The target is a MoaD family protein from Vulcanisaeta.

Target sequence: MRIKVKFFGDLYELVGAFRIELETPNGLSIRDLIDLISHTFNPKFAEAVLDGDGRLRGEYVVLVNGKAIEWLNGLATKLNDNDEVVFLPPAEGG

Starting nanobody, numbered sequentially along the chain: QVQLVESGGGLVQAGGSLRLSCAASGRTSIIHGSGWFRQAQGKEREFVATINFRFDKTYYTNSVKGRFTISRDDATNTVYLQMNSLKPEDTAIYYCAALDHILIGGQYNEEKYDYWGQGTQVTVSS

Backbone model:
């Protein structure tokens, strides 16, 4: 399946692009996607978005087709063909 | 935005060589790949070659493998298509195209390309 992913802030810097498009196995979870991005582009990506227990760090937001994964199945959220995933870094208070 | 300008087209005898250039301007930092398409009279536009900037991987349509080489000059934001052993069948308008995302796997269809030049004519005589 094809997955579109967008990156902003420090995550853009780690990946080197605002947008990527990946061919993935069917049934890929957000957790699997994070691992795939880290393996493909920069191993520091997973370190940035996940804590030591493998949970999404509270300051980051992951959207699937505009919905935060907390309203879905969290990191276990399964992706579908042509889904758009957005990784947003912490909002900066200036 | 991104603007693409092709150059280097012209008339050449069969067996000859020609080098096309595609100069990019504007927001070029967002471009992660570039390629060439061509359209012969009365035919649909077809993929020729592409280069992925992140991984330096090149892909070619079968009819040009071993004859055409795509390359990139980062310093000048220019992509080249070196065309050797040209045949009359290579006669077409050649279009430069670019995409502002990184593709991993899949096909390099023309709908994947976000930016297009206006084309340059290549004519190969018998």
């Amino acid at each position: 399946m094809r997955i579109k992913v967008k990156f902003f802030g420090d995550l853009y810097e780690l990946v080197g692009a605002f947008r990527i498009e990946l061919e993935t196995p069917n049934g890929l979870s957000i957790r699997d996607l994070i691992d795939l991005i880290s393996h493909t582009f920069n191993p520091k990506f997973a370190e940035a978005v996940l804590d030591g227990d493998g949970r999404l760090r509270g300051e980051y937001v992951v959207l699937v087709n505009g919905k935060a994964i907390e309203w879905l199945n969290g990191l276990a959220t399964k992706l579908n063909d042509n889904d758009e995933v957005v990784f947003l870094p912490p909002a900066e208070g200036g | 935005q991104v603007q693409l300008v092709e150059s280097g087209g012209g008339l050449v005898q069969a067996g000859g060589s020609l080098r096309l250039s595609c100069a990019a301007s504007g927001r070029t930092s967002i471009i992660h790949g570039s390629g060439w398409f061509r359209q012969a009279q009365g035919k649909e536009r077809e993929f020729v070659a592409t280069i992925n900037f992140r991984f330096d991987k090149t892909y070619y349509t079968n009819s040009v493998k071993g004859r055409f080489t795509i390359s990139r000059d980062d310093a000048t934001n220019t992509v080249y298509l070196q065309m050797n052993s040209l045949k009359p069948e290579d006669t077409a308008i050649y279009y430069c195209a670019a995409l502002d995302h990184i593709l991993i796997g899949g096909q390099y269809n023309e709908e994947k390309y976000d930016y297009w030049g206006q084309g340059t004519q290549v004519t190969v005589s018998s």

All structures and binding changes here are a computational model's predictions, not measurements.

The first mutant puts tyrosine in place of the binder's His101, a CDR3 residue that packs against target Arg19. It is predicted to engage the target more strongly than the starting design. Tyr101 keeps the Arg19 contact and also reaches target Glu21, so the longer side chain probably covers more of that strand. This mutant becomes the parent, the best design so far and the base for further mutations.

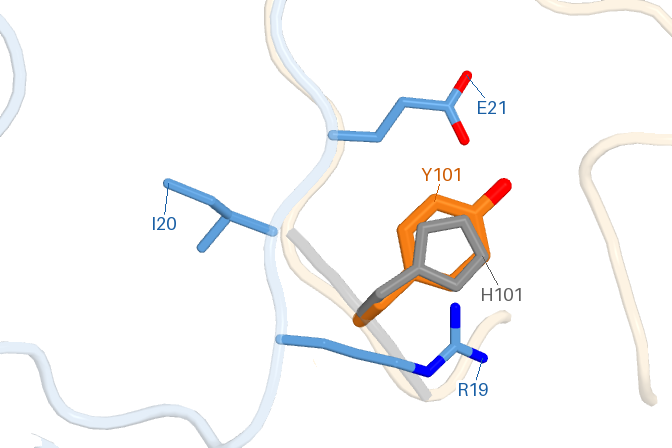
Tyrosine in place of His101 beside target Arg19, Ile20 and Glu21, with the old side chain gray, the new one orange and target residues blue. Throughout, dashed lines are the polar contacts of just the one model drawn; only those that persist from model to model count as bonds in the text.

The next mutant has phenylalanine in place of Tyr101, which lies against target Arg19 and Glu21, and tyrosine in place of Gly105, a CDR3 residue that grazes target Glu23. The pair is a predicted setback, and the parent stays. Phe101 keeps the same packing and Tyr105 forms a backbone hydrogen bond with Glu23, but binder Ile104 loses its own backbone bond to that residue. Binder Arg54 also trades its hydrogen bond to target Phe41 for packing. The loop may be shifting, though neither mutation can be blamed alone.

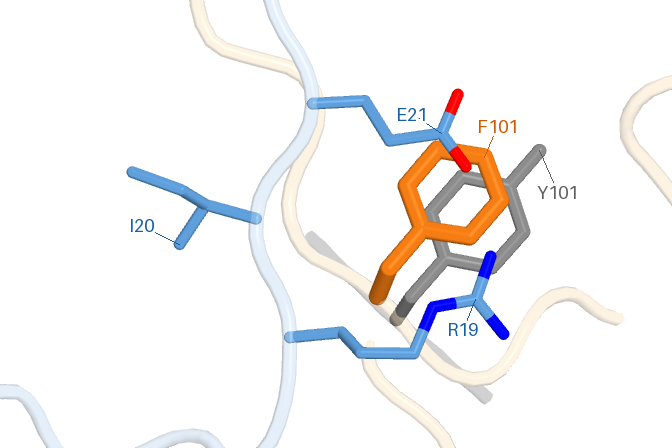
Phenylalanine in place of Tyr101, with target Arg19, Ile20 and Glu21.

Arginine goes in place of Ile104, a CDR3 residue that pairs its backbone with target Glu21 and Glu23 and packs against Leu22 and Phe41. Against the target, this mutant is modelled to perform far worse than the parent and is discarded. No reliable bound arrangement emerges. A long, charged side chain presumably fits poorly in the hydrophobic spot between the target's strand and helix.

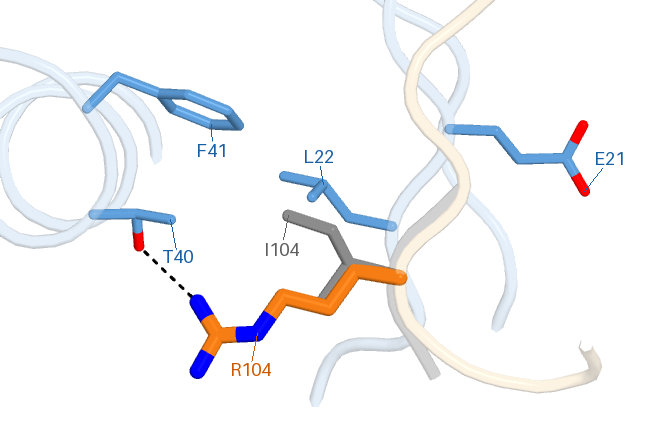
Arginine in place of Ile104, with target Glu21, Leu22, Thr40 and Phe41.

Tyrosine goes in place of Asp100, the CDR3 residue that forms a salt bridge with target Arg19. The likely effect is much weaker binding, so Asp100 stays. The model cannot place this mutant with confidence. Losing the negative charge opposite Arg19 is a plausible cause, and the ring's bulk may add to it.

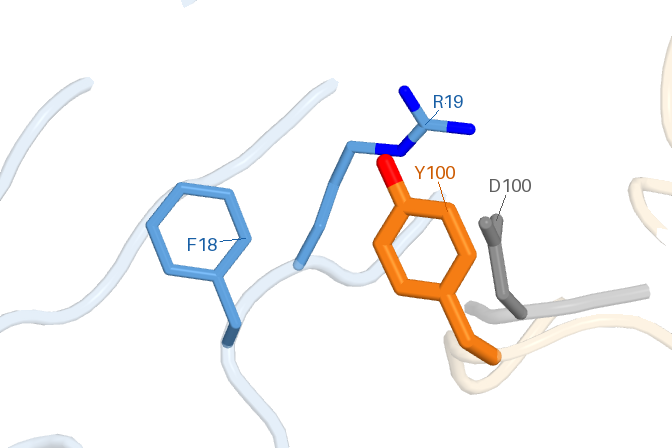
Tyrosine in place of Asp100, with target Phe18 and Arg19.

In CDR2, asparagine goes in place of Arg54, which hydrogen-bonds to the backbone of target Phe41. The mutant is predicted to engage the target less strongly than the parent and is set aside. Asn54 makes no lasting contact. It can donate hydrogen bonds, but is probably too short to reach the backbone that arginine finds.

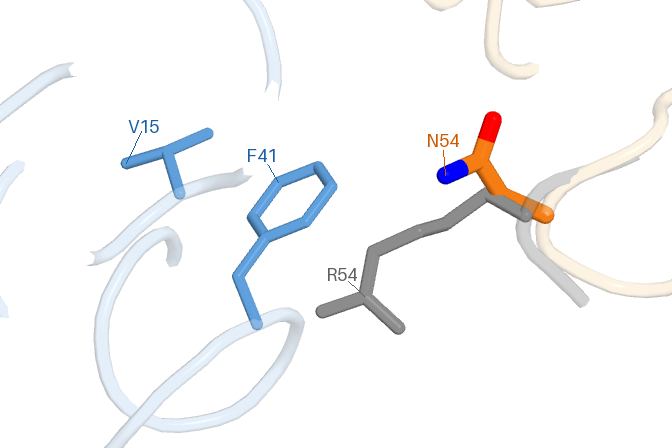
Asparagine in place of Arg54, with target Val15 and Phe41.

Two CDR3 mutations come together: lysine in place of Tyr101, which packs against target Arg19 and Glu21, and arginine in place of Lys112, which forms a salt bridge with Glu21 and sits near target Arg2. The computed verdict is an improvement, and both enter the parent. Lys101 keeps the packing and takes over the salt bridge to Glu21, despite lying near the like-charged Arg19. Arg112 now rests against Arg2, while binder Ile102 loses contact with target Ile20. Lysine plausibly suits its site by combining a long hydrocarbon stem with a charged tip, but the credit belongs to the pair.

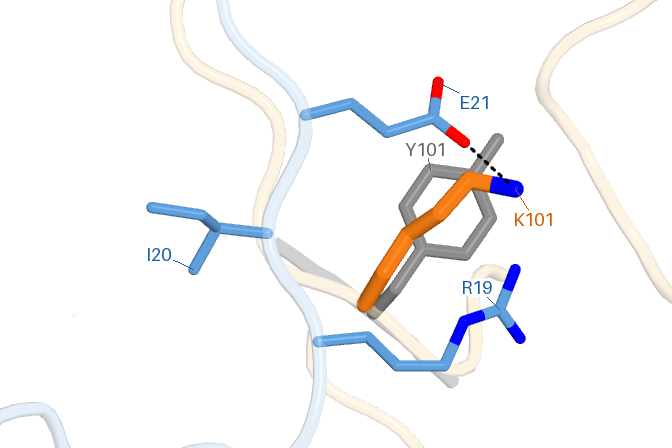
Lysine in place of Tyr101, with target Arg19, Ile20 and Glu21.

Aspartate goes in place of the binder's Gly105, which only brushes target Glu23. In the model this mutant performs worse than the parent, and the glycine is kept. Asp105 packs against Glu23, bringing like charges together, and binder Ile104 loses its backbone hydrogen bond to Glu23. Repulsion may contribute, but the same bond also disappears in the mutant carrying Tyr105, which suggests trouble accommodating a side chain here.

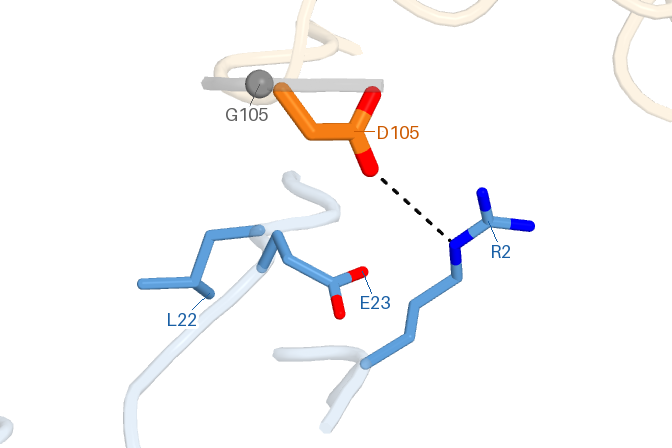
Aspartate in place of Gly105, with target Arg2, Leu22 and Glu23.

One position along CDR3, proline goes in place of Gly106, also in faint contact with target Glu23. Binding is expected to become much weaker, and the parent is unchanged. The prediction offers no dependable complex. Proline restricts the backbone and removes its amide hydrogen, which may deny the loop the shape it needs.

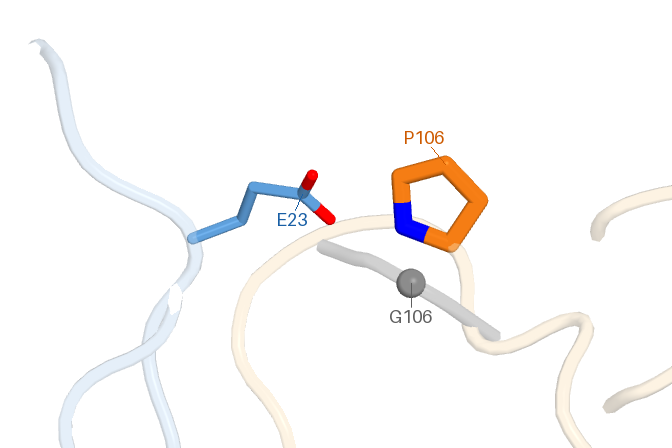
Proline in place of Gly106, with target Glu23.

Alanine goes in place of the binder's Gly105, at the fringe of target Glu23. This mutant is predicted to engage the target far less strongly than the parent and is dropped. Ala105 packs against Glu23, and binder Ile104 again loses its backbone bond there. Since even a methyl group does this, the loop probably needs glycine's small size or backbone freedom. The contacts do not explain why alanine fares worse than aspartate.

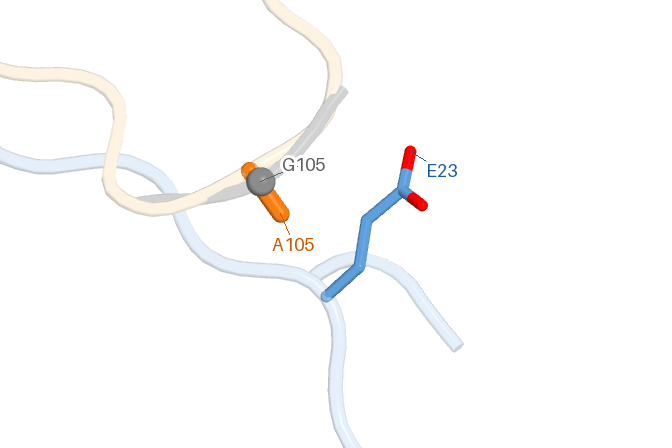
Alanine in place of Gly105, with target Glu23.

Tryptophan goes in place of His32, a CDR1 residue resting on target Ala17, together with phenylalanine in place of Lys101, which packs against target Arg19 and Glu21 and forms a salt bridge with the latter. The prediction is a large setback, and neither mutation is kept. Trp32 extends its contact to target Gly16. Phe101 retains the packing without the salt bridge, and binder Arg112 comes away from target Arg2. The lost charge pair may matter, but the tryptophan's share is unknown.

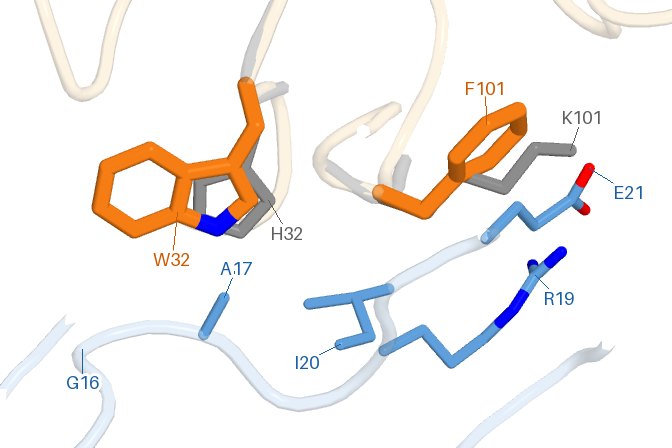
Phenylalanine in place of Lys101 and tryptophan in place of His32, with target Gly16, Ala17, Arg19, Ile20 and Glu21.

Another double mutant has glutamate in place of Arg54, now hydrogen-bonded to the backbones of target Val15 and Phe41, and valine in place of Leu103, a CDR3 residue packed against target Glu21. It is computed to perform far worse than the parent, which stays. Glu54 only skims target Gly16 and Val103 hardly reaches Glu21, although binder Ile102 regains target Ile20. Glutamate cannot donate arginine's hydrogen bonds and valine is shorter than leucine, so either could be responsible.

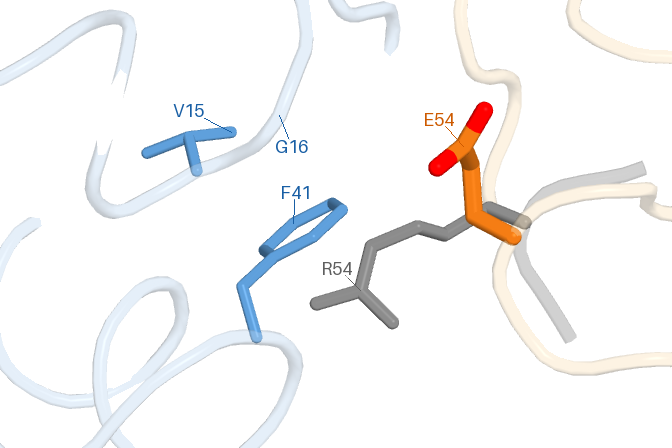
Glutamate in place of Arg54, with target Val15, Gly16 and Phe41.

Isoleucine alone goes in place of the binder's Lys101, which lies across target Arg19 and pairs with the charge of Glu21. The expected effect is much weaker binding, so lysine remains. Ile101 packs against target Arg19, Ile20 and Glu21, but the salt bridge is gone, as is the packing of binder Arg112 on target Arg2. With the tyrosine and phenylalanine results, this suggests that coverage of these charged residues works best with a polar or positive tip.

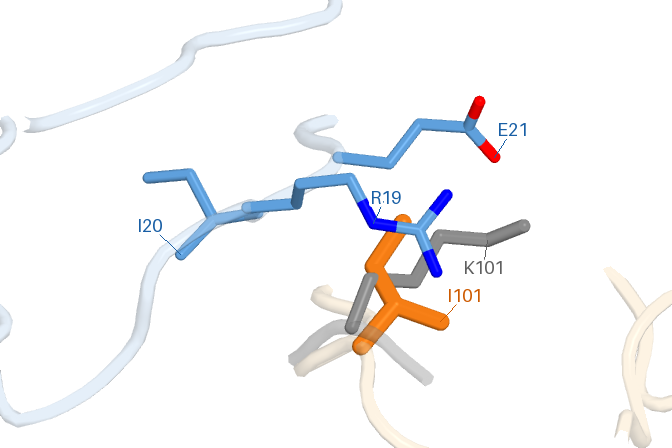
Isoleucine in place of Lys101, with target Arg19, Ile20 and Glu21.

Aspartate goes in place of the binder's Gly106, which lightly touches target Glu23. The mutant is predicted to engage the target more strongly than the parent and takes its place. Asp106 packs against Glu23 despite their like charges, so the contacts do not readily explain the gain. Nearby positive residues, target Arg2 and binder Arg112, may offset the repulsion. Evidently this position can accept a side chain, and the trouble with proline probably lies in the backbone.

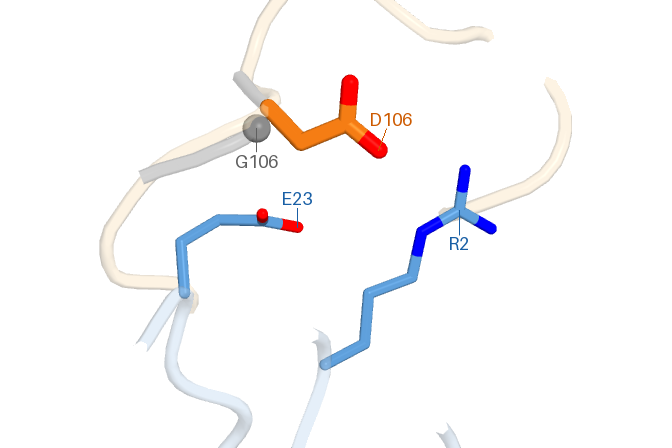
Aspartate in place of Gly106, with target Arg2 and Glu23.

Leucine goes in place of the binder's Arg112, which in this parent packs against target Arg2 and forms salt bridges with Glu21 and Glu23. The modelled result is a setback, and arginine stays. Leu112 still touches Arg2 but cannot pair with the glutamates. Binder Leu103 also loses its packing on Glu21, and binder Arg54 its bond to target Val15. The salt bridges seem to be worth more than relief from the like charge of Arg2.

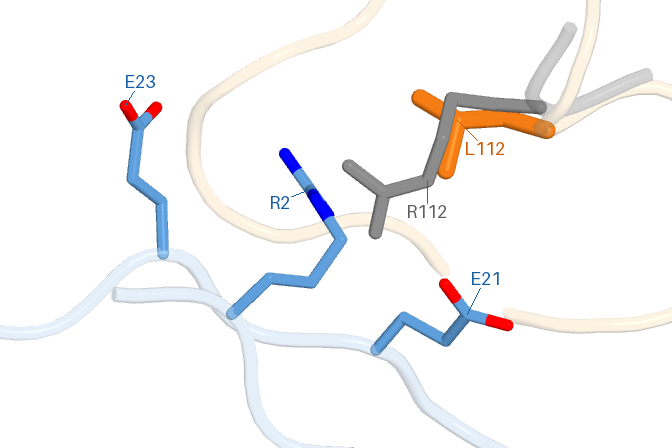
Leucine in place of Arg112, with target Arg2, Glu21 and Glu23.

Histidine goes in place of Phe55, a CDR2 residue lying against Thr40 and Phe41 of the target's helix. This mutant is predicted to perform far worse than the parent and is not kept. His55 holds no consistent contact, and binder Asp106 slips off target Glu23. The smaller, more polar ring is probably a poor partner for this largely nonpolar patch.

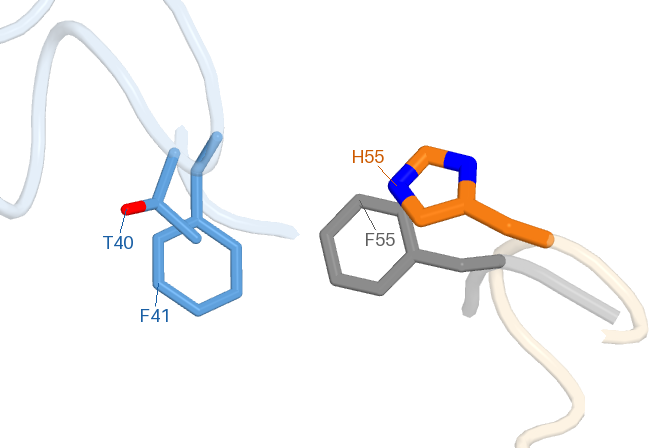
Histidine in place of Phe55, with target Thr40 and Phe41.

Leucine goes in place of Asp100, the salt-bridge partner of target Arg19, along with tyrosine in place of Ile102. That CDR3 isoleucine packs against target Ala17, Ile20 and Phe41 and pairs its backbone with Arg19 and Glu21. Predicted binding becomes much weaker, and the parent stands. The model settles on no trustworthy arrangement. Tyrosine may crowd the hydrophobic site, but the lost aspartate could be enough to account for the result.

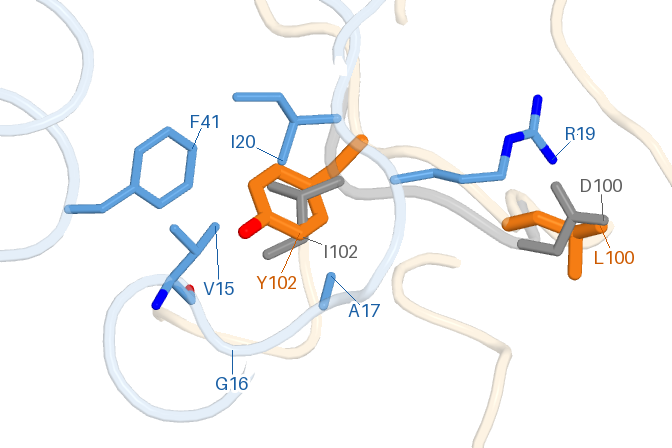
Tyrosine in place of Ile102 and leucine in place of Asp100, laid onto the parent's pose, with target Val15, Gly16, Ala17, Arg19, Ile20 and Phe41.

Valine alone goes in place of the binder's Asp100, opposite target Arg19. The mutant is computed to engage the target far less strongly than the parent and is discarded. Val100 scarcely meets Arg19, while binder Ile104 and Asp106 lose their packing on target Thr40 and Glu23, respectively. Valine is close to aspartate in size, so the missing charge is a likelier cause than bulk.

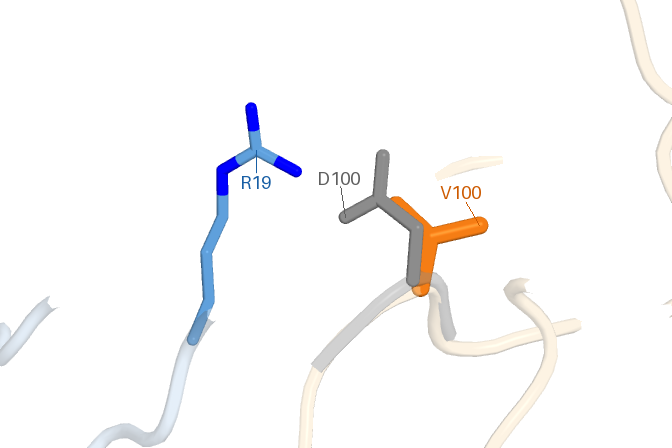
Valine in place of Asp100, with target Arg19.

Valine in place of Asp100 is then combined with asparagine in place of Arg112, binder residues that form salt bridges with target Arg19 and with Glu21 and Glu23, respectively. The prediction is a large setback, and the parent is retained. No credible complex is found. Both charged anchors are gone, but valine is already very costly alone, so the asparagine's contribution is uncertain.

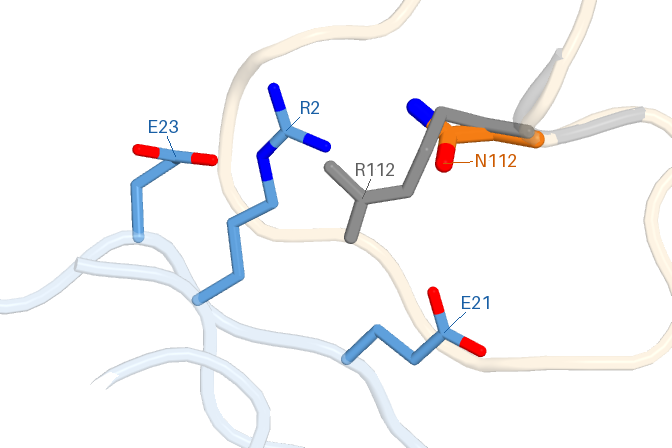
Asparagine in place of Arg112, with the mutant laid onto the parent's pose, beside target Arg2, Glu21 and Glu23.

The best design overall carries lysine in place of His101, aspartate in place of Gly106 and arginine in place of Lys112. It is predicted to bind far better than the starting nanobody, with a confidently modelled interface.

Its sequence: QVQLVESGGGLVQAGGSLRLSCAASGRTSIIHGSGWFRQAQGKEREFVATINFRFDKTYYTNSVKGRFTISRDDATNTVYLQMNSLKPEDTAIYYCAALDKILIGDQYNEERYDYWGQGTQVTVSS

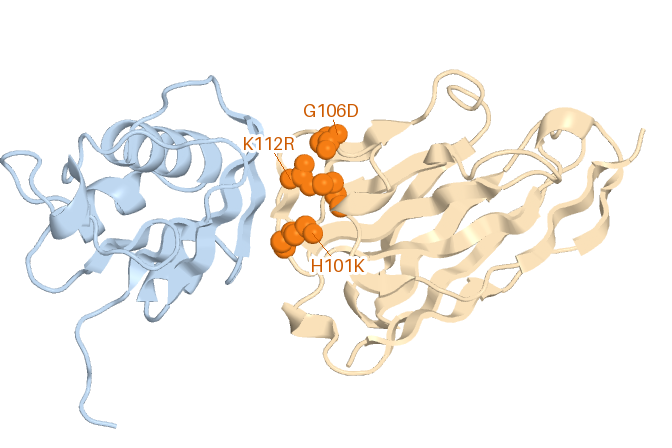
The whole final complex, with the target pale blue, the binder pale orange and the side chains that differ from the start as orange spheres.

The predictions favor a binder whose CDR3 pairs backbone to backbone with the target strand from Arg19 to Glu23. Binder Ile102 and Ile104 provide that pairing and direct hydrophobic side chains toward target Ile20, Leu22 and Phe41. The strand's charges are best met by aspartate at binder position 100 for Arg19, lysine at 101 for Glu21, and arginine at 112 for Glu21 and Glu23. At the target's helix, the model prefers a nonpolar aromatic ring at binder position 55 and a long hydrogen-bond donor at 54. It favors glycine at 105 and, for less clear reasons, aspartate at 106.

The changes to avoid, on these predictions, are a side chain at binder position 105, proline at 106, arginine at 104, histidine at 55, a shorter residue at 54, and hydrophobic replacements for the charges at 100, 101 and 112. Extra packing does not appear to make up for a lost salt bridge or backbone hydrogen bond. Binder His32, Ile102 and Leu103 are changed only alongside other mutations, so their own preferences remain open.